# Side-chain swaps in a nanobody against a head-to-tail stopper

The starting design was a 113-residue nanobody, modelled against the head-to-tail stopper protein from Pseudonocardiaceae.

Target sequence: MIPEGLAGQVLTVSRPAGTNRYGDPLPPTEHEIPGCVLAPGGSTEDTDSADQVTARMTVYTGPEADVLATDRIVLPDGTHWAVTGGPQRYLSPFVPGSGVCVINLERVTG

Starting nanobody: QVQLQESGGGLVQPGGSLRLSCAASGTTSMSIFMGWYRQAPGKERELVASIFPDDFTMYAESVEGRFTISRDNVKNTLYLQMNSLKPEDTAMYYCRDFLYDSWGQGTQVTVSS

Here is the predicted structure of the unmutated complex.
Amino acid sequence: MIPEGLAGQVLTVSRPAGTNRYGDPLPPTEHEIPGCVLAPGGSTEDTDSADQVTARMTVYTGPEADVLATDRIVLPDGTHWAVTGGPQRYLSPFVPGSGVCVINLERVTG
Amino acid sequence: QVQLQESGGGLVQPGGSLRLSCAASGTTSMSIFMGWYRQAPGKERELVASIFPDDFTMYAESVEGRFTISRDNVKNTLYLQMNSLKPEDTAMYYCRDFLYDSWGQGTQVTVSS
Repeated sequence: MIPEGLAGQVLTVSRPAGTNRYGDPLPPTEHEIPGCVLAPGGSTEDTDSADQVTARMTVYTGPEADVLATDRIVLPDGTHWAVTGGPQRYLSPFVPGSGVCVINLERVTG
Repeated sequence: QVQLQESGGGLVQPGGSLRLSCAASGTTSMSIFMGWYRQAPGKERELVASIFPDDFTMYAESVEGRFTISRDNVKNTLYLQMNSLKPEDTAMYYCRDFLYDSWGQGTQVTVSS
């Protein structure tokens, strides 16, 4: 759960759906995750190391947010971001439903 | 369950500095997701600073550049360094463990000439 006083927003998860029984790709599914705090991944200063600067973002959201390592996150500006390293979940052992999920993202670009 | 105790508050002149401390005293160490709140008389409690599991920090606009949240993992202690204090910083300051949803009792900071 997002601490009181942080402005959480709703983000969209785009999930690959696999294929039907005939091998045809299914369209990705979408669902929302609430209470997201976005933080730039600290990459704004290093322009020397890559011609294709990999923009990074971190999302902090509820501990049971439905996000998988293979998902894409769609930000409010419509940009698509790939989950890197899988979601990291920190659960409270004392307060059910309390905790935080840390989601590291990289921009999906050509 | 974590029990939190703040210290370091007091009376200080404008432009002065204070460092608040928050220590865990229960059977469980404080978590890696912590924050500082403050409440002035007659005002709503507001989030002042937060430190996230990956050490990312955020601050309220009113304190950005003047306050610094940090932690000492060896001492299991959370800090709020407050510089360039102003009368409007006068408030009761509370630490909060966001993961365990635990609050300290508060420490008073008074900035007056």

Residues are numbered sequentially along each chain, without an antibody numbering scheme. All structures here, and every gain, loss or tie, were computational estimates rather than measurements.

The nanobody sat across the target's N-terminal segment, several strands and the loop around P93. From CDR1, T28 touched the target's F94, I32 its Y90, and F33 its P3 and V100. CDR2 covered the strands: F52, D54 and F56 gathered around the target's Y60, P53 lay against its Y90, V100 and V102, and M58 met its L6 and V37. In CDR3, F98 rested on the target's P3, while L99 and Y100 followed its Y90 and the adjoining loop. From the framework, L47 touched the target's G5 and L6, and Y37 hydrogen-bonded to the backbone of its E4.

Each mutant was built on, and compared with, the best design so far, called the parent.

## F33L and Y100I

Both swaps replaced binder rings with aliphatic side chains. F33 had touched the target's P3 and V100, and Y100 its P93 and F94. Scored against the parent, the mutant was predicted to bind less well. It had no reliable pose, so the loss could not be traced to particular contacts or to either swap.

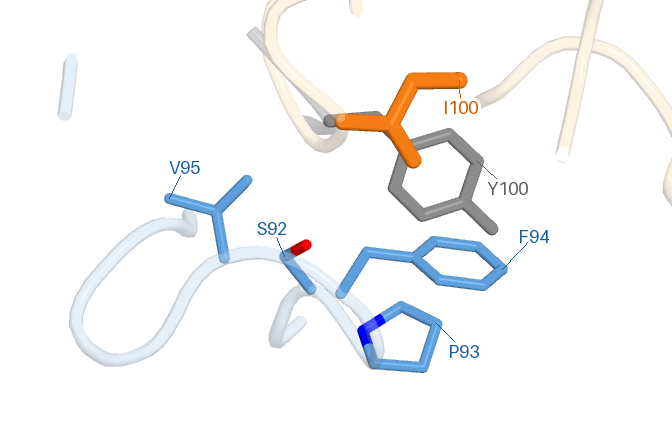
Y100I beside the target's P93 and F94, with the old side chain gray, the new one orange and target residues blue. Dashes in these pictures mark polar contacts in a single prediction; a bond that most other predictions lack is treated as absent in the text.

## D54W

The binder's D54 had hydrogen-bonded to the target's Y60 and lain against it. The thing to know about D54W is that it greatly weakened the predicted interaction. No dependable pose emerged. Tryptophan is much larger than aspartate and lacks its acceptor oxygens, so crowding or the missing bond may have been responsible.

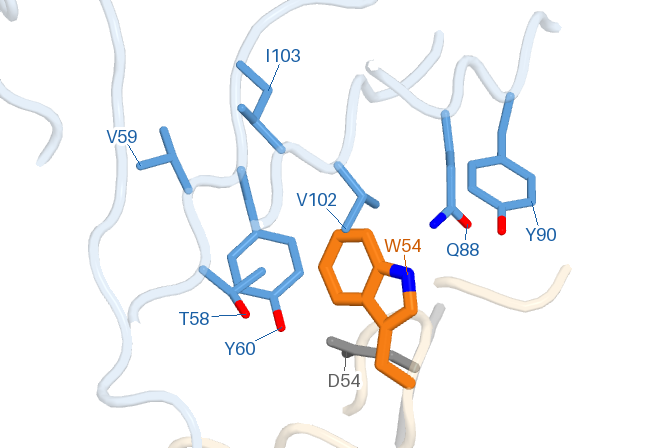
D54W, laid onto the parent's pose, near the target's T58, Y60 and Y90.

## I32W and F56W

The binder's I32 had rested on the target's Y90, and F56 on its A39 and Y60. Tryptophan at both positions yielded a binder expected to grip far less firmly than the parent. Its placement was uncertain. The added bulk may not have fitted against the strands, though either swap could have caused the trouble.

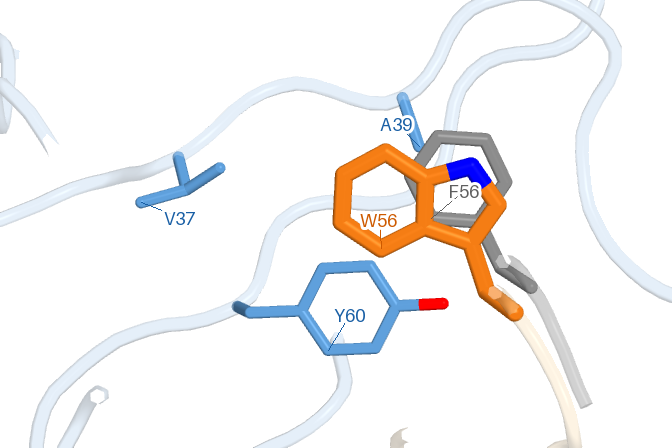
F56W beside the target's V37, A39 and Y60.

## F98W

The binder's F98 had lain against the target's P3. When tryptophan was introduced here, predicted binding was essentially unchanged, and the parent was kept. W98 still met P3. Aromatic faces pack well against proline, and the larger ring system apparently added nothing useful.

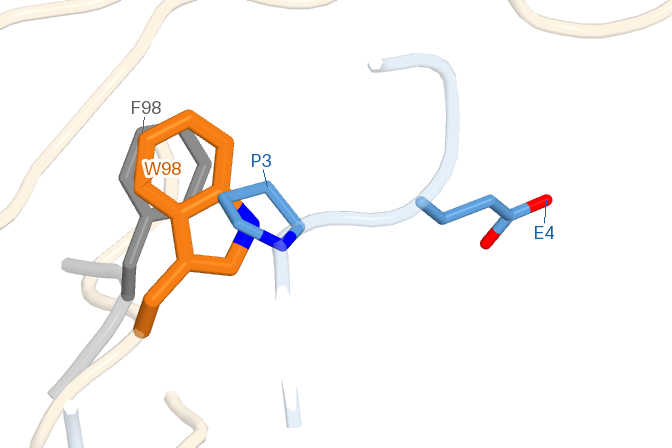
F98W beside the target's P3 and E4.

## F98P

This swap exchanged the same ring, resting on the target's P3, for proline. The mutant showed a large loss in computed affinity and could not be placed with confidence. Proline offers little reach and restricts the backbone, so it may have both uncovered P3 and distorted CDR3.

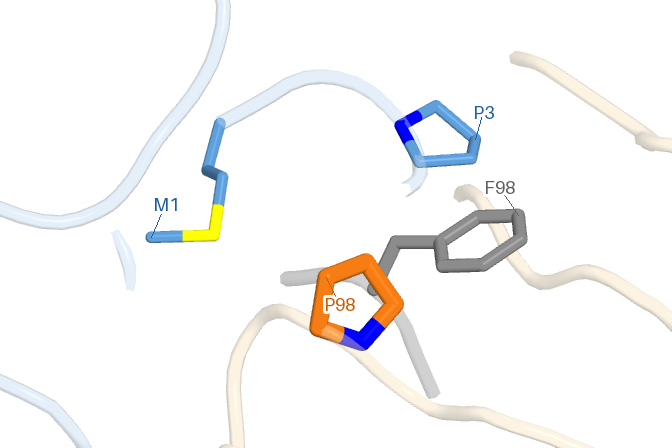
F98P near the target's M1 and P3.

## M58I and F98Y

The binder's M58 had touched the target's L6 and V37, and F98 its P3. With both swaps, predicted affinity went up, and this mutant became the parent. I58 kept L6 but no longer reached V37, while Y98 stayed on P3. No new contact at either position explained the gain, and neither swap could be credited alone.

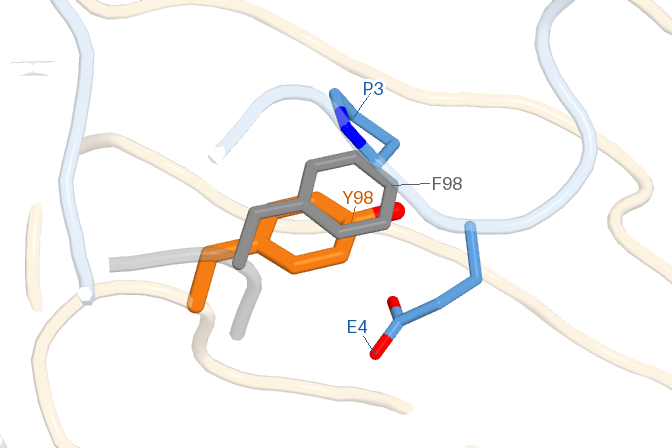
F98Y beside the target's P3 and E4.

## M30I

The binder's M30, in CDR1, had made no lasting contact with the target. The M30I mutant was weighed against the parent, and its predicted binding was judged equivalent. I30 also stayed clear of the target, which probably explains the tie. The swap was not kept.

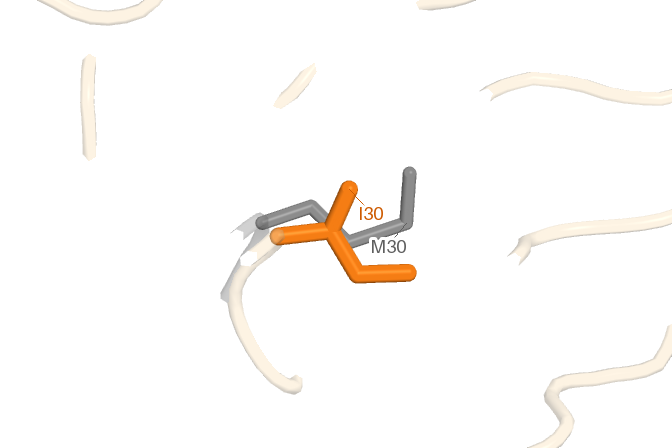
M30I, with no target residue close enough to be drawn.

## S50G

The binder's S50 had only grazed the target's P3. Removing its side chain sharply weakened the modelled interaction. G50 made no persistent contact, and the pose shifted. The binder's F33 left the target's P3 and picked up its Y60 and V102, while F52 gained its V37. The binder's I32 lost the target's Y90, and Y37 lost its bond to the target's E4 backbone. Serine may have supported the surrounding interface in a way that flexible glycine could not.

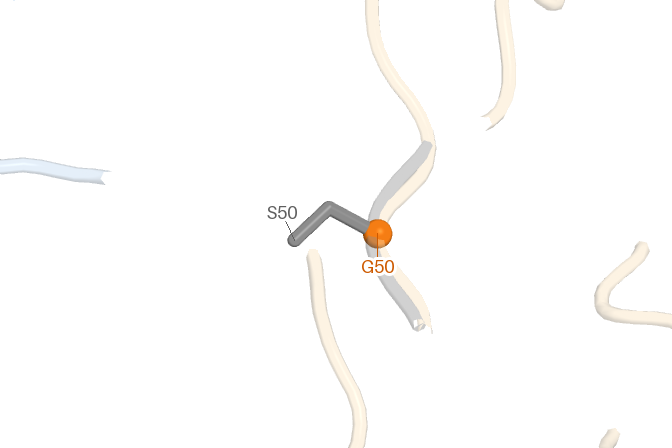
S50G, with the old binder laid onto the new pose and no target residue near enough to be drawn.

## F33L

In this parent, the binder's F33 lay against the target's P3, G99 and V100. F33L on its own produced a binder predicted to hold the target much less firmly. L33 merely brushed the target's M1 and P3. The binder's P53 moved from the target's Y90 and V100 to its V102 and Y60, forming a backbone hydrogen bond to Y60, while D54 lost its own bond to that residue. Leucine seemed too small to replace the ring, with consequences reaching into CDR2.

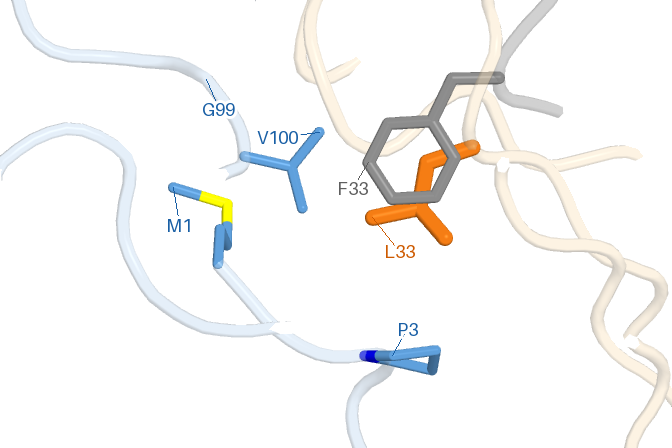
F33L among the target's M1, P3, G99 and V100.

## D54Y

Here tyrosine replaced the binder aspartate that had bonded to the target's Y60. When D54Y entered the parent, predicted binding was severely weakened, and no trustworthy pose was found. Tyrosine can hydrogen-bond, but its hydroxyl lies much farther from the backbone. As with tryptophan, a large ring probably suited this spot poorly.

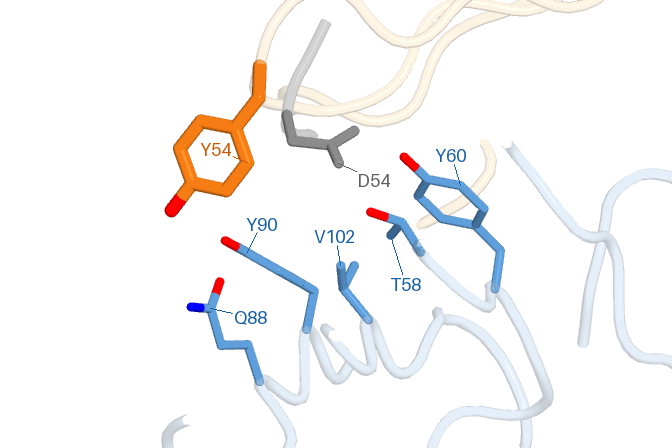
D54Y, laid onto the parent's pose, near the target's T58, Y60 and Y90.

## D54G

Glycine removed the binder's side chain from beside the target's Y60 altogether. The result was a steep loss in predicted affinity. G54 had no stable target contact. The binder's P53 gained packing and a backbone hydrogen bond with Y60, while its D101 lost the target's V95. Since small and large replacements both failed, bulk alone was an unlikely explanation: the short, hydrogen-bonding carboxylate itself appeared to matter.

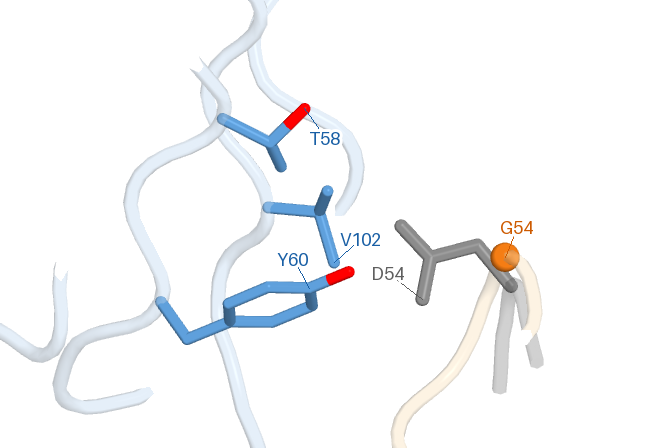
D54G near the target's T58, Y60 and V102.

## I58W

The binder's I58 had rested on the target's L6. With tryptophan there, computed affinity stayed about level, and the parent was retained. W58 still touched L6, although the binder's Y37 lost its bond to the target's E4 backbone and D101 lost the target's V95. Position 58 seemed to accommodate hydrophobic side chains of quite different sizes.

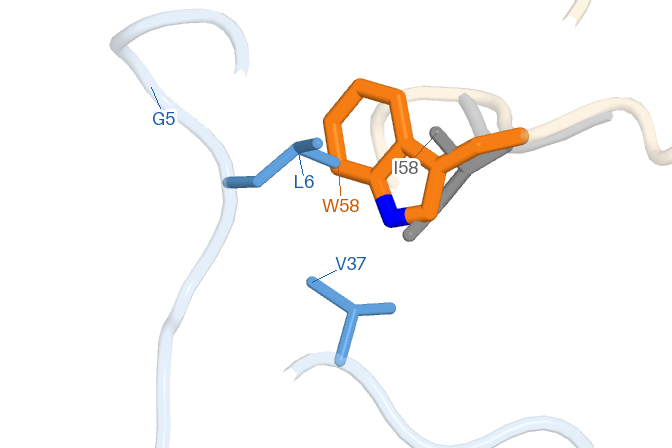
I58W beside the target's G5, L6 and V37.

## F33G and L99I

The binder's F33 had covered the target's P3, G99 and V100. L99 had touched the target's Y90 and made a backbone hydrogen bond to its S92. Against the parent, this mutant's predicted binding was judged far worse, and its pose was unresolved. Given F33L, losing the ring could have been enough, so little was learned about isoleucine at 99.

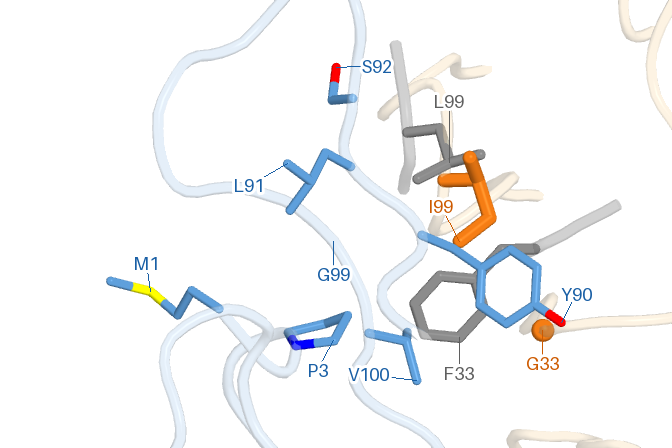
L99I and F33G near the target's P3, Y90, S92 and V100.

## Y98G and L99F

These neighboring binder residues had faced different partners: Y98 the target's P3, and L99 its Y90 and S92. Together, the swaps greatly weakened the predicted interaction. No convincing pose remained. Removing the ring at 98 echoed F98P, but phenylalanine might also have crowded position 99, and the effects could not be separated.

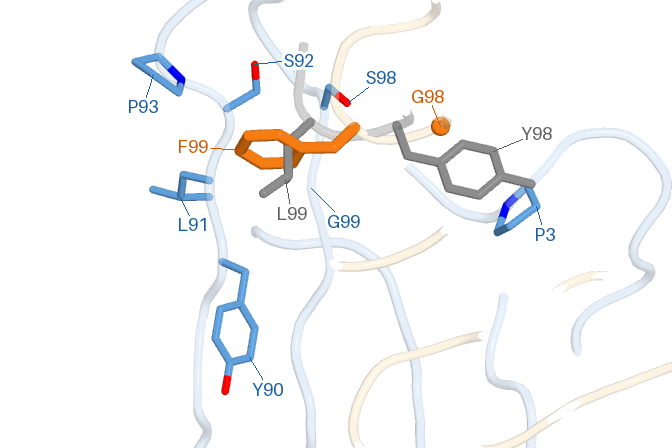
L99F and Y98G near the target's P3, Y90 and S92.

## S50D

Aspartate replaced the binder serine that had lightly touched the target's P3. S50D gave a binder expected to grip less firmly than the parent. D50 did pack against P3, so closer contact was no guarantee of improvement. Placing a charge against nonpolar proline probably cost favorable interactions with water. Taken with S50G, this suggested a preference for a small, neutral side chain.

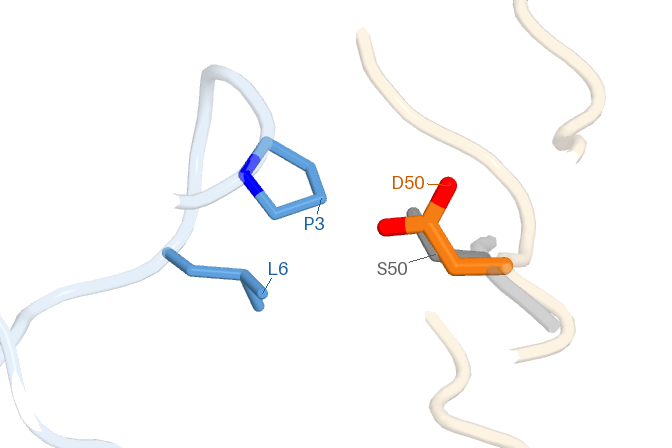
S50D near the target's P3 and L6.

## D101V

The binder's D101, in CDR3, had lain against the target's V95. When valine was introduced, predicted binding improved, and the mutant became the parent. V101 touched the same residue. The likely benefit was better-matched chemistry, with a hydrophobic side chain replacing a charge beside the target's valine.

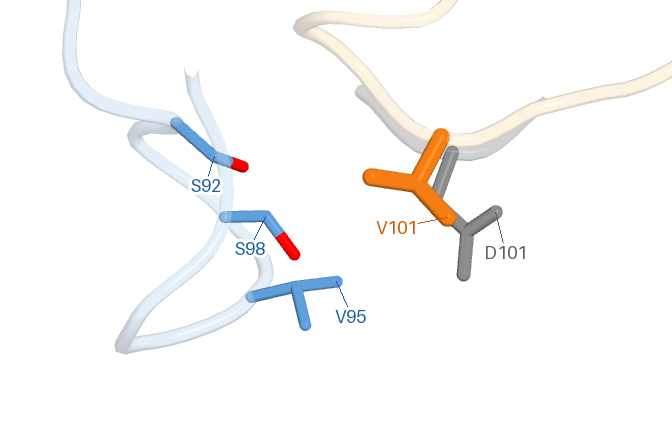
D101V near the target's S92, V95 and S98.

## I32W and F52I

The binder's I32 had touched the target's Y90, and F52 its P3 and Y60. This pair brought a large loss in predicted affinity and left the pose uncertain. Both mutants containing I32W had now fared badly, which cast suspicion on it. However, it was never tried alone, and losing the F52 ring could also have mattered.

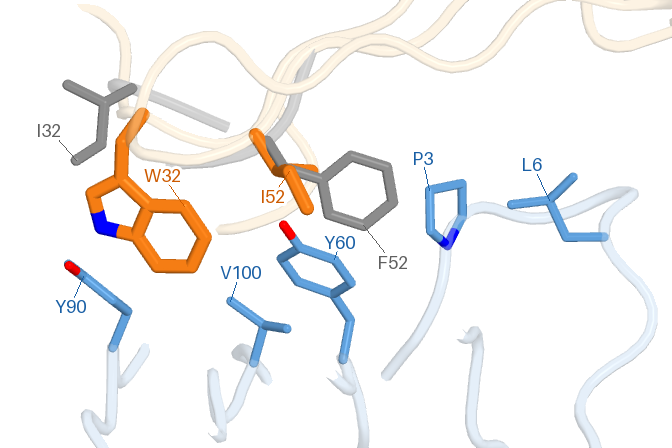
I32W and F52I, laid onto the parent's pose, near the target's P3, Y60 and Y90.

## F33Y

This swap added a hydroxyl to the binder ring lying on the target's P3 and V100. Computed affinity rose, and the swap was kept. Y33 preserved both contacts and gained a hydrogen bond to the backbone of the target's M1. Unlike leucine, tyrosine retained the aromatic surface, and the added bond plausibly supplied the gain.

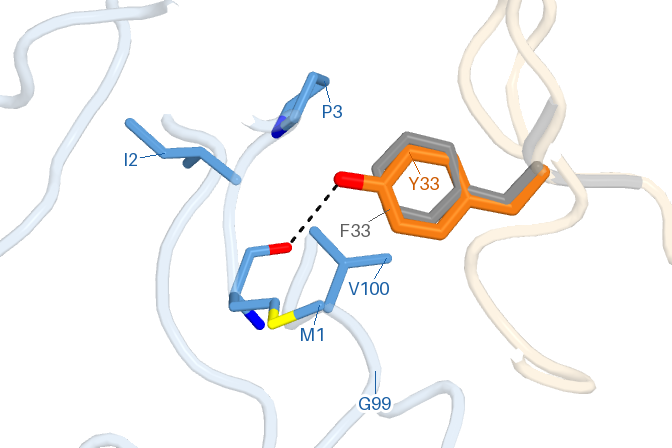
F33Y among the target's M1, P3 and V100.

## What this target wants from a binder

The best design carried F33Y, M58I, F98Y and D101V. It was predicted to bind far better than the start, with a confidently modelled interface.

Final nanobody: QVQLQESGGGLVQPGGSLRLSCAASGTTSMSIYMGWYRQAPGKERELVASIFPDDFTIYAESVEGRFTISRDNVKNTLYLQMNSLKPEDTAMYYCRDYLYVSWGQGTQVTVSS

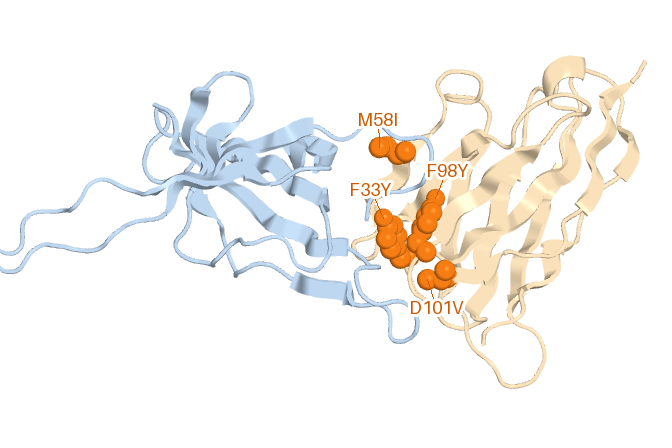
The whole final complex, with the target pale blue, the binder pale orange and side chains that differ from the start as orange spheres.

At the target's N-terminus, the predictions favored aromatic rings around P3. Binder position 33 did best with tyrosine, which also reached the target's M1 backbone, while position 98 accepted phenylalanine, tyrosine or tryptophan. Position 50 preferred serine, and position 58 tolerated varied hydrophobic residues against the target's L6. In the final model, the target's E4 also formed hydrogen bonds with the binder's Y37 and a salt bridge with its R96, neither of which was varied.

On the strands, the predictions favored aspartate at 54, bonded to the target's Y60 and flanked by the binder's F52 and F56. The binder's I32, P53 and L99 covered the target's Y90. Along the adjoining loop, the binder's Y100 met the target's P93 and F94, and position 101 preferred valine to aspartate against its V95. Positions 32, 52, 56, 99 and 100 were changed only in pairs, so their individual needs remained uncertain.

The predictions argued against removing the rings at 33 or 98, putting glycine or a large aromatic at 54, and placing glycine or aspartate at 50. They favored modest changes that preserved the packing while matching the chemistry of the neighboring target residue.